Biochemist: The target is a protein containing a nucleotidyltransferase domain, and the binder is a nanobody, numbered sequentially along its chain.

Target: MYSSHMSRESVDAETEKVLNEFKRRVARIYGPRLKEVILYGSYARGEATEGSDIDLLIVLEGEVVPGREIDRIIDVVTEVNLRYGVLLSVYPISEREYKEINSPLLKAVRREGVRV

Starting nanobody: QVQLQESGGGLVQPGGSLRLSCAASGRLGGKSYNSWFRQAPGKEREFVATAFFSKGKAFYADSVQGRFTVSRDNAKNTVYLQMNSLKPEDTAVYYCAILERGSTGRFSSYWGQGTQVTVSS

Here is the predicted structure of the unmutated complex.
């Protein structure tokens, strides 16, 4: 997806470090089950301002119970937040739901999301 | 700048309870997110709990779920970690950390110095 490519002009070097560490650590947790990590929202649009969350979608193979997935990664999220002084907002979704759900959020993610 | 001081650690028997406190000195700005970590000798520091008090949510490591509870006293600017049904495996130095939104719009992190908890018969 060409619109999913991360733009160097919209993402500074410090944000790239955050995204790389997050992806590396969740990939270690999930292995092949992790299908995508997608940046969306103001950071993906190059419009992030003071106090903007870094909005991330994680697309997972198989059934996803969002609360259970958050419990599984909250240590990574908390450690990254504290290390870099950022606030990650992570939304886990199944690959099936990502492909089938046509909500306004997922339309925006498909249109302007940046693959991490 | 904000300084954090943990207290309430000590020696306790297996099955016992302790309440750790994390007092912040200085002025905290807007929203803050409070976390607890611990580090046993020779091991890497590990996540214990985090709280999003403004949203009424808290998250816990699997190893402490159901035994530990995070709470806050806004009047005293203090966060607590209630630790019940303690096990020898809970022996560690416990650290509190705060992620706080600064005046420049960026979040800043602050760490305490740690308090020792020892669970032994």
């Amino acid at each position: 997806m060409y619109s999913s490519h991360m733009s160097r002009e919209s993402v500074d070097a410090e944000t790239e470090k955050v995204l790389n560490e997050f992806k590396r650590r969740v990939a270690r947790i999930y292995g092949p089950r992790l299908k995508e990590v997608i940046l969306y929202g103001s950071y993906a649009r190059g419009e992030a301002t003071e106090g903007s969350d870094i909005d991330l979608l994680i697309v997972l193979e198989g059934e996803v119970v969002p609360g259970r997935e958050i419990d599984r990664i909250i240590d990574v999220v908390t450690e990254v937040n504290l290390r870099y002084g950022v606030l990650l907002s992570v939304y886990p979704i199944s690959e099936r739901e990502y492909k089938e759900i046509n909500s306004p959020l997922l339309k925006a993610v498909r249109r302007e999301g940046v693959r991490v | 700048q904000v300084q954090l001081q943990e207290s309430g650690g000590g020696l306790v028997q297996p099955g016992g309870s302790l309440r750790l406190s994390c007092a912040a000195s200085g002025r905290l700005g807007g929203k803050s997110y409070n976390s607890w970590f611990r580090q046993a000798p020779g091991k890497e520091r590990e996540f214990v709990a985090t709280a999003f008090f403004s949203k009424g949510k808290a998250f816990y490591a699997d190893s402490v779920q159901g035994r530990f509870t995070v709470s806050r006293d806004n009047a005293k600017n203090t966060v607590y970690l209630q630790m019940n049904s303690l096990k020898p495996e809970d022996t560690a130095v416990y650290y509190c950390a705060i992620l706080e939104r600064g005046s420049t719009g960026r979040f800043s992190s602050y760490w305490g110095q740690g308090t020792q908890v020892t669970v032994s018969s």

Where is the site?

Structural biologist: Along the target's helix from I70 to L82, and on neighbouring loops carrying G51, G85 and L87. The nanobody's framework and CDR2 cover the helix, while CDR3 reaches from its end to the loops. Every structure and binding effect we discuss is computed, not measured.

Biochemist: Where does N34M+R101K stand against the starting design?

Structural biologist: Far behind, as predicted. In CDR1, N34 has no lasting target contact, while R101 in CDR3 rests against the target's G51. The variant has no reliable pose, and with both mutations made together I can't tell which is responsible.

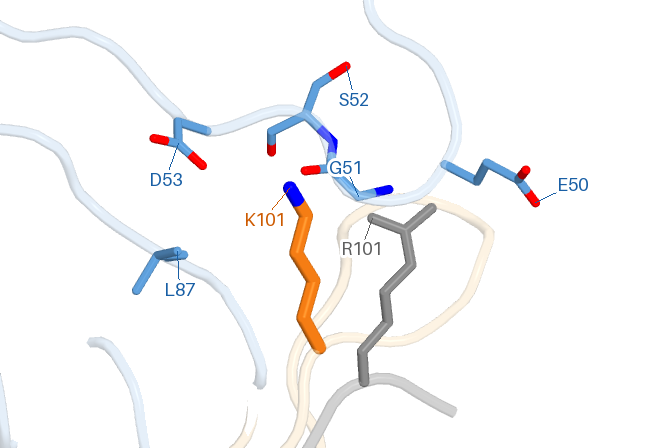
R101K overlaid on the earlier pose near target G51 and D53, with the old side chain gray, the new one orange and target residues blue. Each close-up shows one of several predicted models, with close polar atoms joined by dashes; some don't hold up in repeat predictions, and the text doesn't count them.

Biochemist: Is S35E predicted to be the better binder?

Structural biologist: No, much worse. The small CDR1 serine only grazes the target's T78 and L82, and with glutamate no dependable pose emerges. A longer, charged side chain may be hard to bury there.

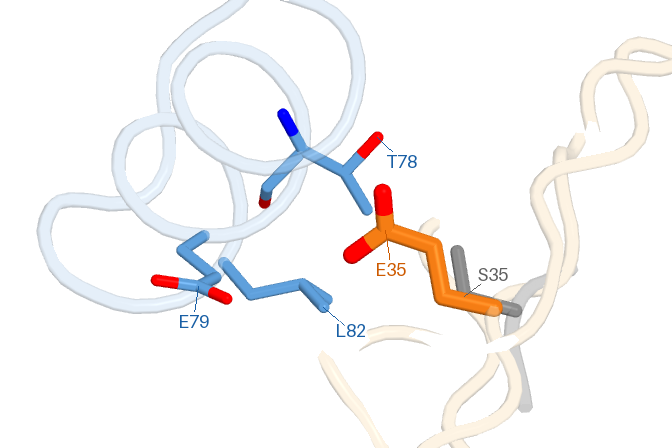
S35E overlaid on the earlier pose, beside target T78, E79 and L82.

Biochemist: If we swap in G105E, does the hold change?

Structural biologist: Yes, it is predicted to weaken sharply. G105 in CDR3 makes a backbone-to-backbone hydrogen bond with the target's G51, whereas the glutamate variant can't be placed with confidence. That close approach may need glycine's small size or flexibility.

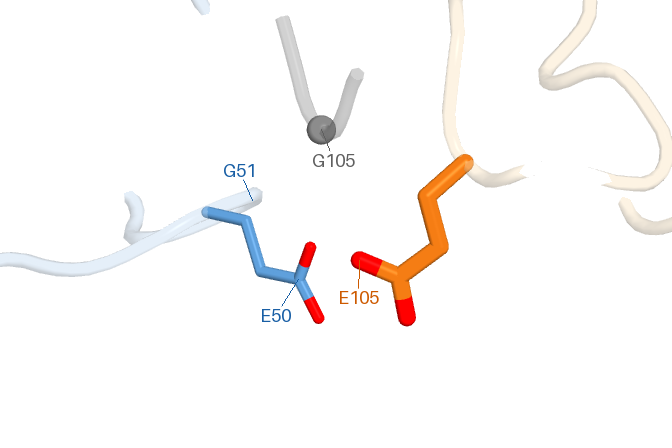
G105E overlaid on the earlier pose, near target E50 and G51.

Biochemist: Where does I98T+F107H stand?

Structural biologist: Well behind in the predictions. Within CDR3, I98 brushes the target's L82, and F107 lies against its G51, G85 and L87. Both replacements are more polar, and the pose becomes uncertain. Lost hydrophobic packing is plausible, at either position.

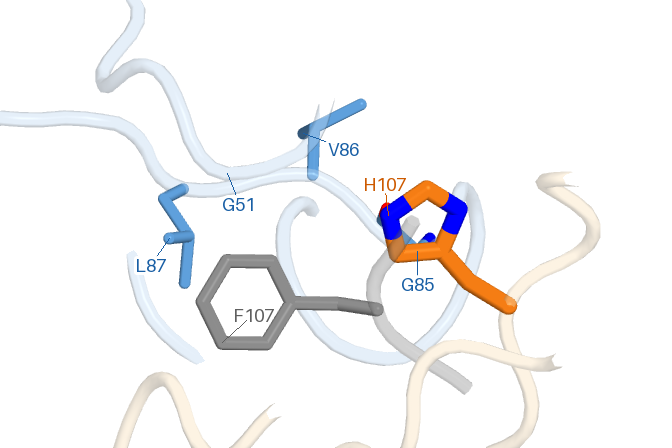
F107H with target G51, G85, V86 and L87.

Biochemist: Is I98V+L99I predicted to bind better?

Structural biologist: No, far worse. Besides I98's light touch on the target's L82, the nanobody's L99 sits against the target's N81 and G85. Both mutations stay hydrophobic, yet no convincing pose remains, so shape may matter in this stretch of CDR3.

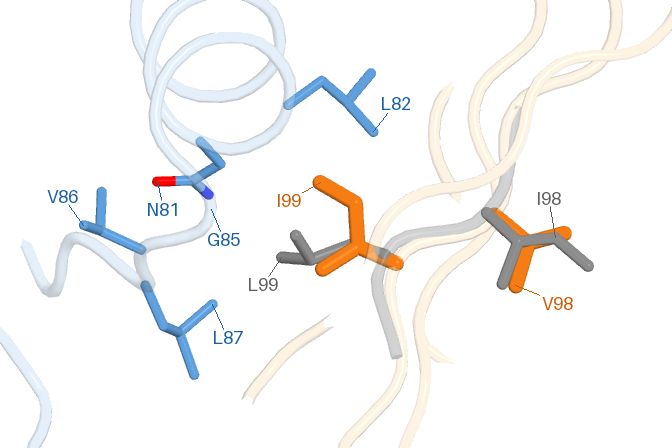
I98V+L99I overlaid on the earlier pose, near target N81, L82 and G85.

Biochemist: Does L99E change the grip?

Structural biologist: Yes, the modelled grip is much poorer. Leucine covers the target's N81 and G85, while glutamate yields no trustworthy pose. Putting a carboxylate against the end of that helix is probably costly.

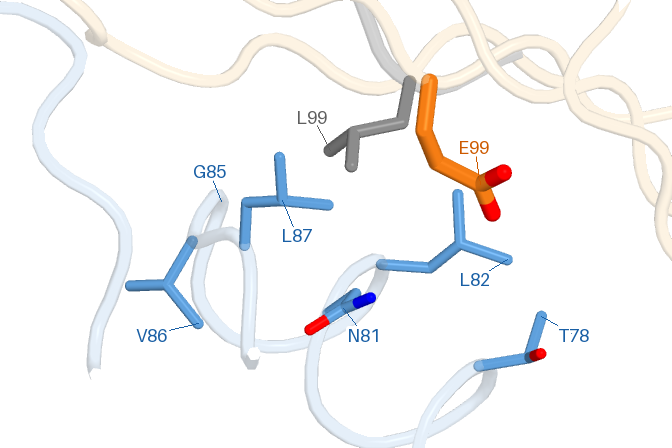
L99E overlaid on the earlier pose, near target N81, G85 and L87.

Biochemist: How does G105Y compare with the best design so far?

Structural biologist: It is predicted to trail badly. Glycine's backbone bond to the target's G51 gives way to an unsettled pose. Tyrosine and glutamate differ chemically, so the common difficulty may be having a sizeable side chain here.

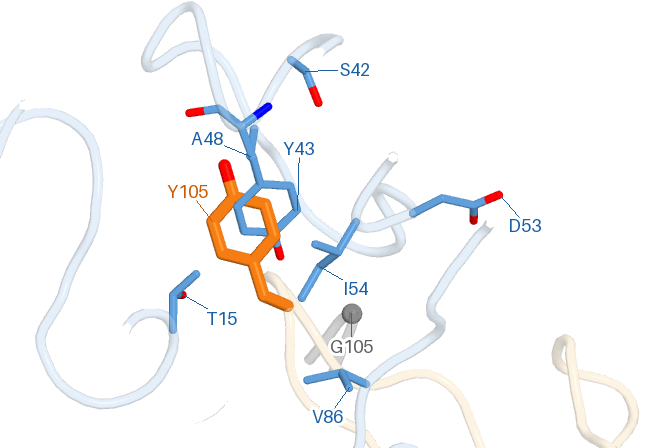
G105Y overlaid on the earlier pose, near target Y43, D53 and V86.

Biochemist: Is R106Q predicted to be an improvement?

Structural biologist: No, it is far worse. This CDR3 arginine has no persistent target contact in the starting design, yet glutamine leaves the pose in doubt. The contacts don't explain that.

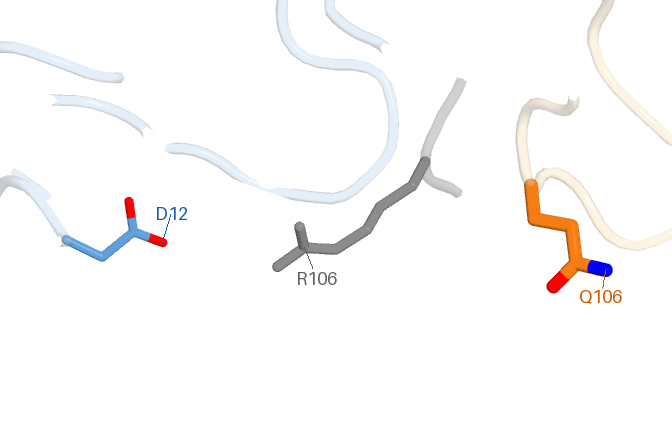
R106Q overlaid on the earlier pose, near target D12.

Biochemist: With K31P+A58I, does the nanobody hold on any differently?

Structural biologist: Yes, it is predicted to hold on better, and this becomes the best design so far. Neither position 31 in CDR1 nor 58 in CDR2 touches the target steadily, before or after. Proline might stiffen its loop and isoleucine might favor an extended strand, but that is inference, and neither can be credited alone.

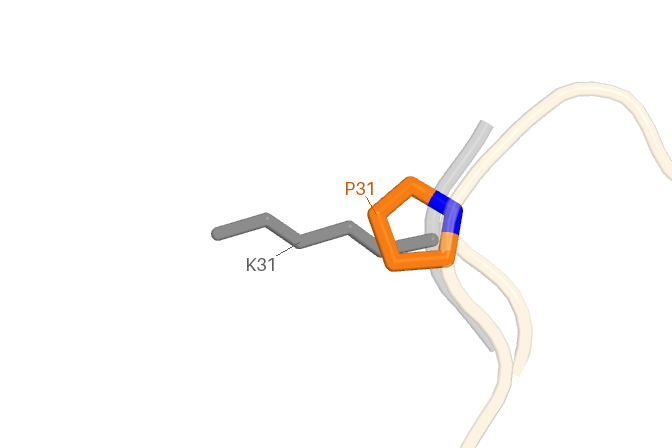
K31P, with no target residue close enough to be drawn.

Biochemist: Where does L99I stand when added to that design?

Structural biologist: Far behind it, by prediction. Leucine fits against the target's N81 and G85, but its isomer gives no reliable pose, even without I98V. Isoleucine branches nearer the backbone, which suggests that this spot needs leucine's shape as well as its hydrophobicity.

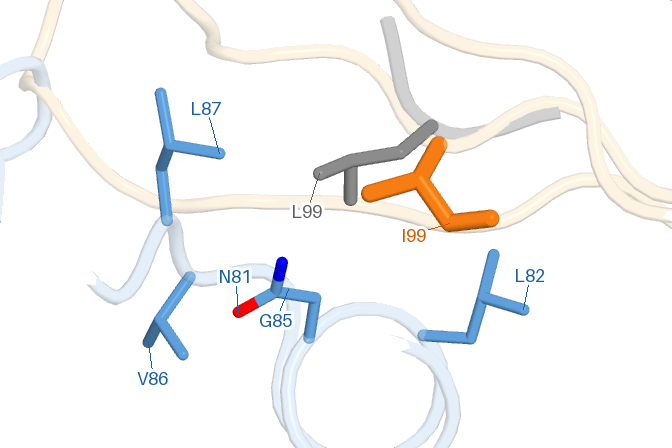
L99I overlaid on the earlier pose, near target N81, G85 and L87.

Biochemist: Is F52Y predicted to be the better binder?

Structural biologist: Yes, and it joins K31P+A58I in the best design so far. The CDR2 phenylalanine just skims the target's I74, while tyrosine also lightly reaches V77, N81 and L87. Meanwhile the nanobody's F107 loses its packing against target V86. The added hydroxyl may suit this partly polar surface, though such faint contacts are only a tentative explanation.

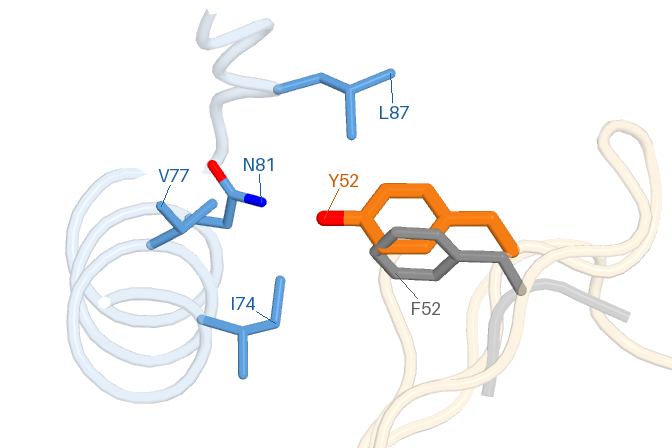
F52Y with target I74, V77, N81 and L87.

Biochemist: Does swapping in K55S+F107Y alter the hold?

Structural biologist: Not really; it is predicted to be about the same, so neither mutation is kept. In CDR2, serine gives up K55's slight touch on the target's D53. Tyrosine at 107 covers the target's G51, G85 and L87 as phenylalanine does, presumably because the ring is preserved.

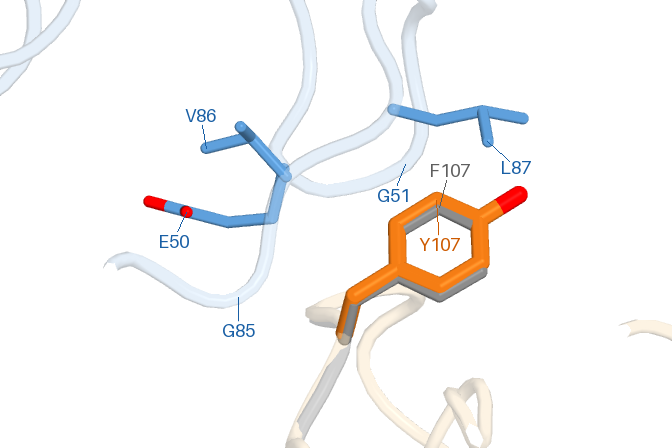
F107Y with target G51, G85 and L87.

Biochemist: Where does Y33F+F107Y stand?

Structural biologist: Far behind the best design so far, in the predictions. Y33 in CDR1 leans on the target's L87, and phenylalanine spreads onto T78, N81 and L82 too. The nanobody's Y52 gains a hydrogen bond to target N81, but the ring at 107 leaves target G51. So added contacts needn't mean a better design. Since F107Y is tolerated alongside K55S, I suspect Y33F or the combination.

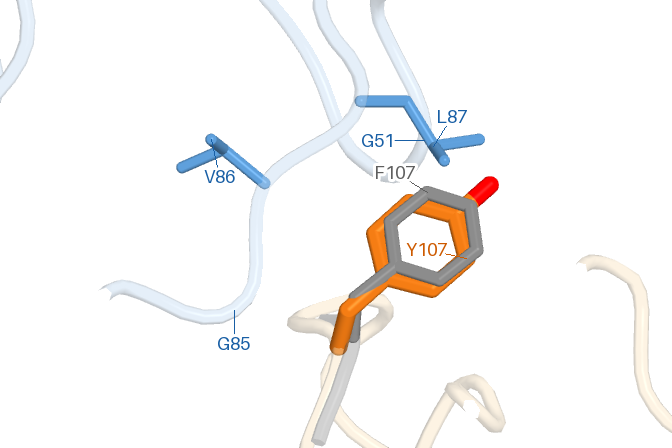
F107Y with target G85, V86 and L87, and G51 also drawn.

Biochemist: Is G105K predicted to bind better?

Structural biologist: No, much worse. The pose shifts, the backbone bond to the target's G51 disappears, and lysine finds no stable partner. The nanobody's R106, which in the best design so far packs against target E50 and forms a salt bridge with it, loses both interactions. Acidic, aromatic and basic replacements all point to a need for glycine.

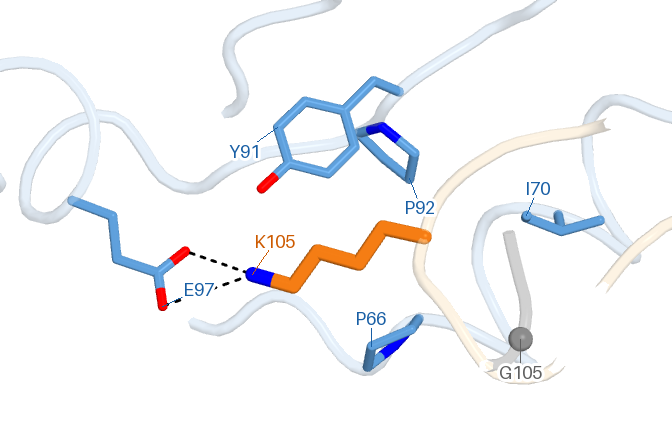
G105K with the old binder overlaid on the new pose, near target P66, I70 and Y91.

Biochemist: Does R106N change how it holds on?

Structural biologist: Yes, the predicted hold falls steeply. Arginine pairs with the target's E50, whereas the short, neutral asparagine leaves no credible pose. Positive charge or length may matter beyond that pairing, since glutamine also fares badly in a design without the bridge.

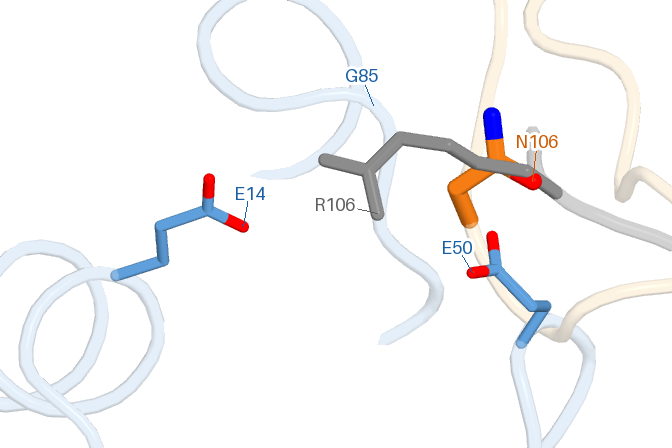
R106N overlaid on the earlier pose, near target E14, E50 and G85.

Biochemist: And where does R101K+F107Y stand?

Structural biologist: About level by prediction, so it isn't carried forward. Lysine still rests on the target's G51 but lacks arginine's hydrogen bond to that backbone. Y107 keeps target G85 and L87 while losing G51, and the nanobody's R106 loses its salt bridge to E50. Those bonds therefore seem dispensable here. This also casts suspicion on N34M in the earlier pairing with R101K, though the backgrounds differ.

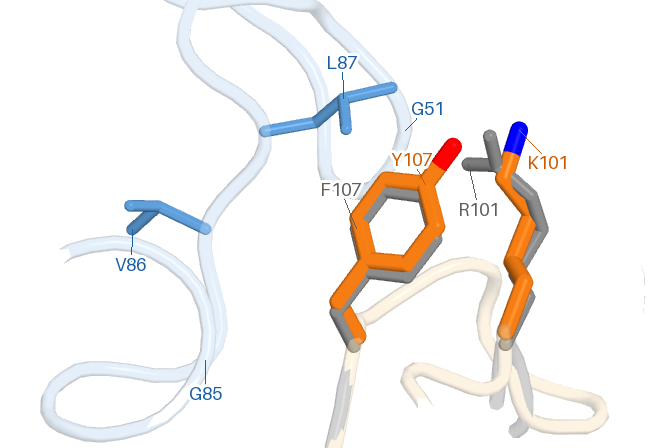
R101K+F107Y with target G51, G85, V86 and L87.

Biochemist: Which design is best overall?

Structural biologist: The one carrying K31P+F52Y+A58I. It is predicted to bind far better than the start, with a confidently modelled interface.

Final nanobody: QVQLQESGGGLVQPGGSLRLSCAASGRLGGPSYNSWFRQAPGKEREFVATAYFSKGKIFYADSVQGRFTVSRDNAKNTVYLQMNSLKPEDTAVYYCAILERGSTGRFSSYWGQGTQVTVSS

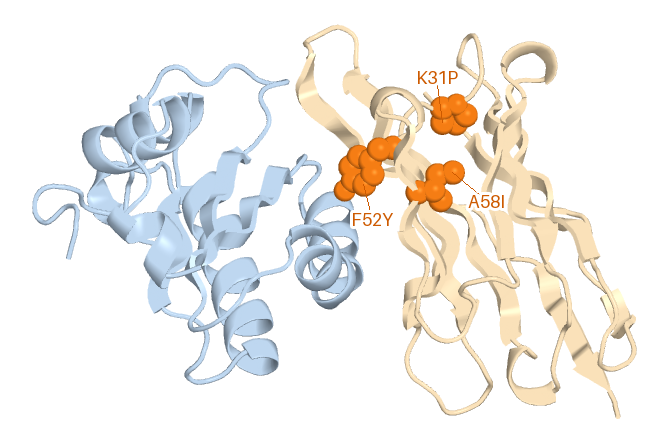
The final complex, with the target pale blue, the nanobody pale orange and side chains that differ from the start as orange spheres.

Biochemist: So what does this target want from a binder?

Structural biologist: The predictions favor a largely hydrophobic face over the target's helix. The nanobody's F37, F47, T50 and F59 cover the stretch from I70 to L82, while A97, S109 and W111 gather around L82, with S109 hydrogen-bonding to its backbone. None of these is varied here, so their role rests on modelled contacts alone.

Toward the target's loops, the predictions favor leucine at nanobody position 99, glycine at 105, arginine at 106, phenylalanine or tyrosine at 107, and arginine or possibly lysine at 101. Tyrosine is preferred at 52 and is the safer choice at 33, with P31 and I58 kept as a pair. They argue against glutamate at 35 or 99, isoleucine at 99, sizeable side chains at 105 and neutral amides at 106. The predicted gains come from the edge of the interface or beyond it, with CDR3 left intact.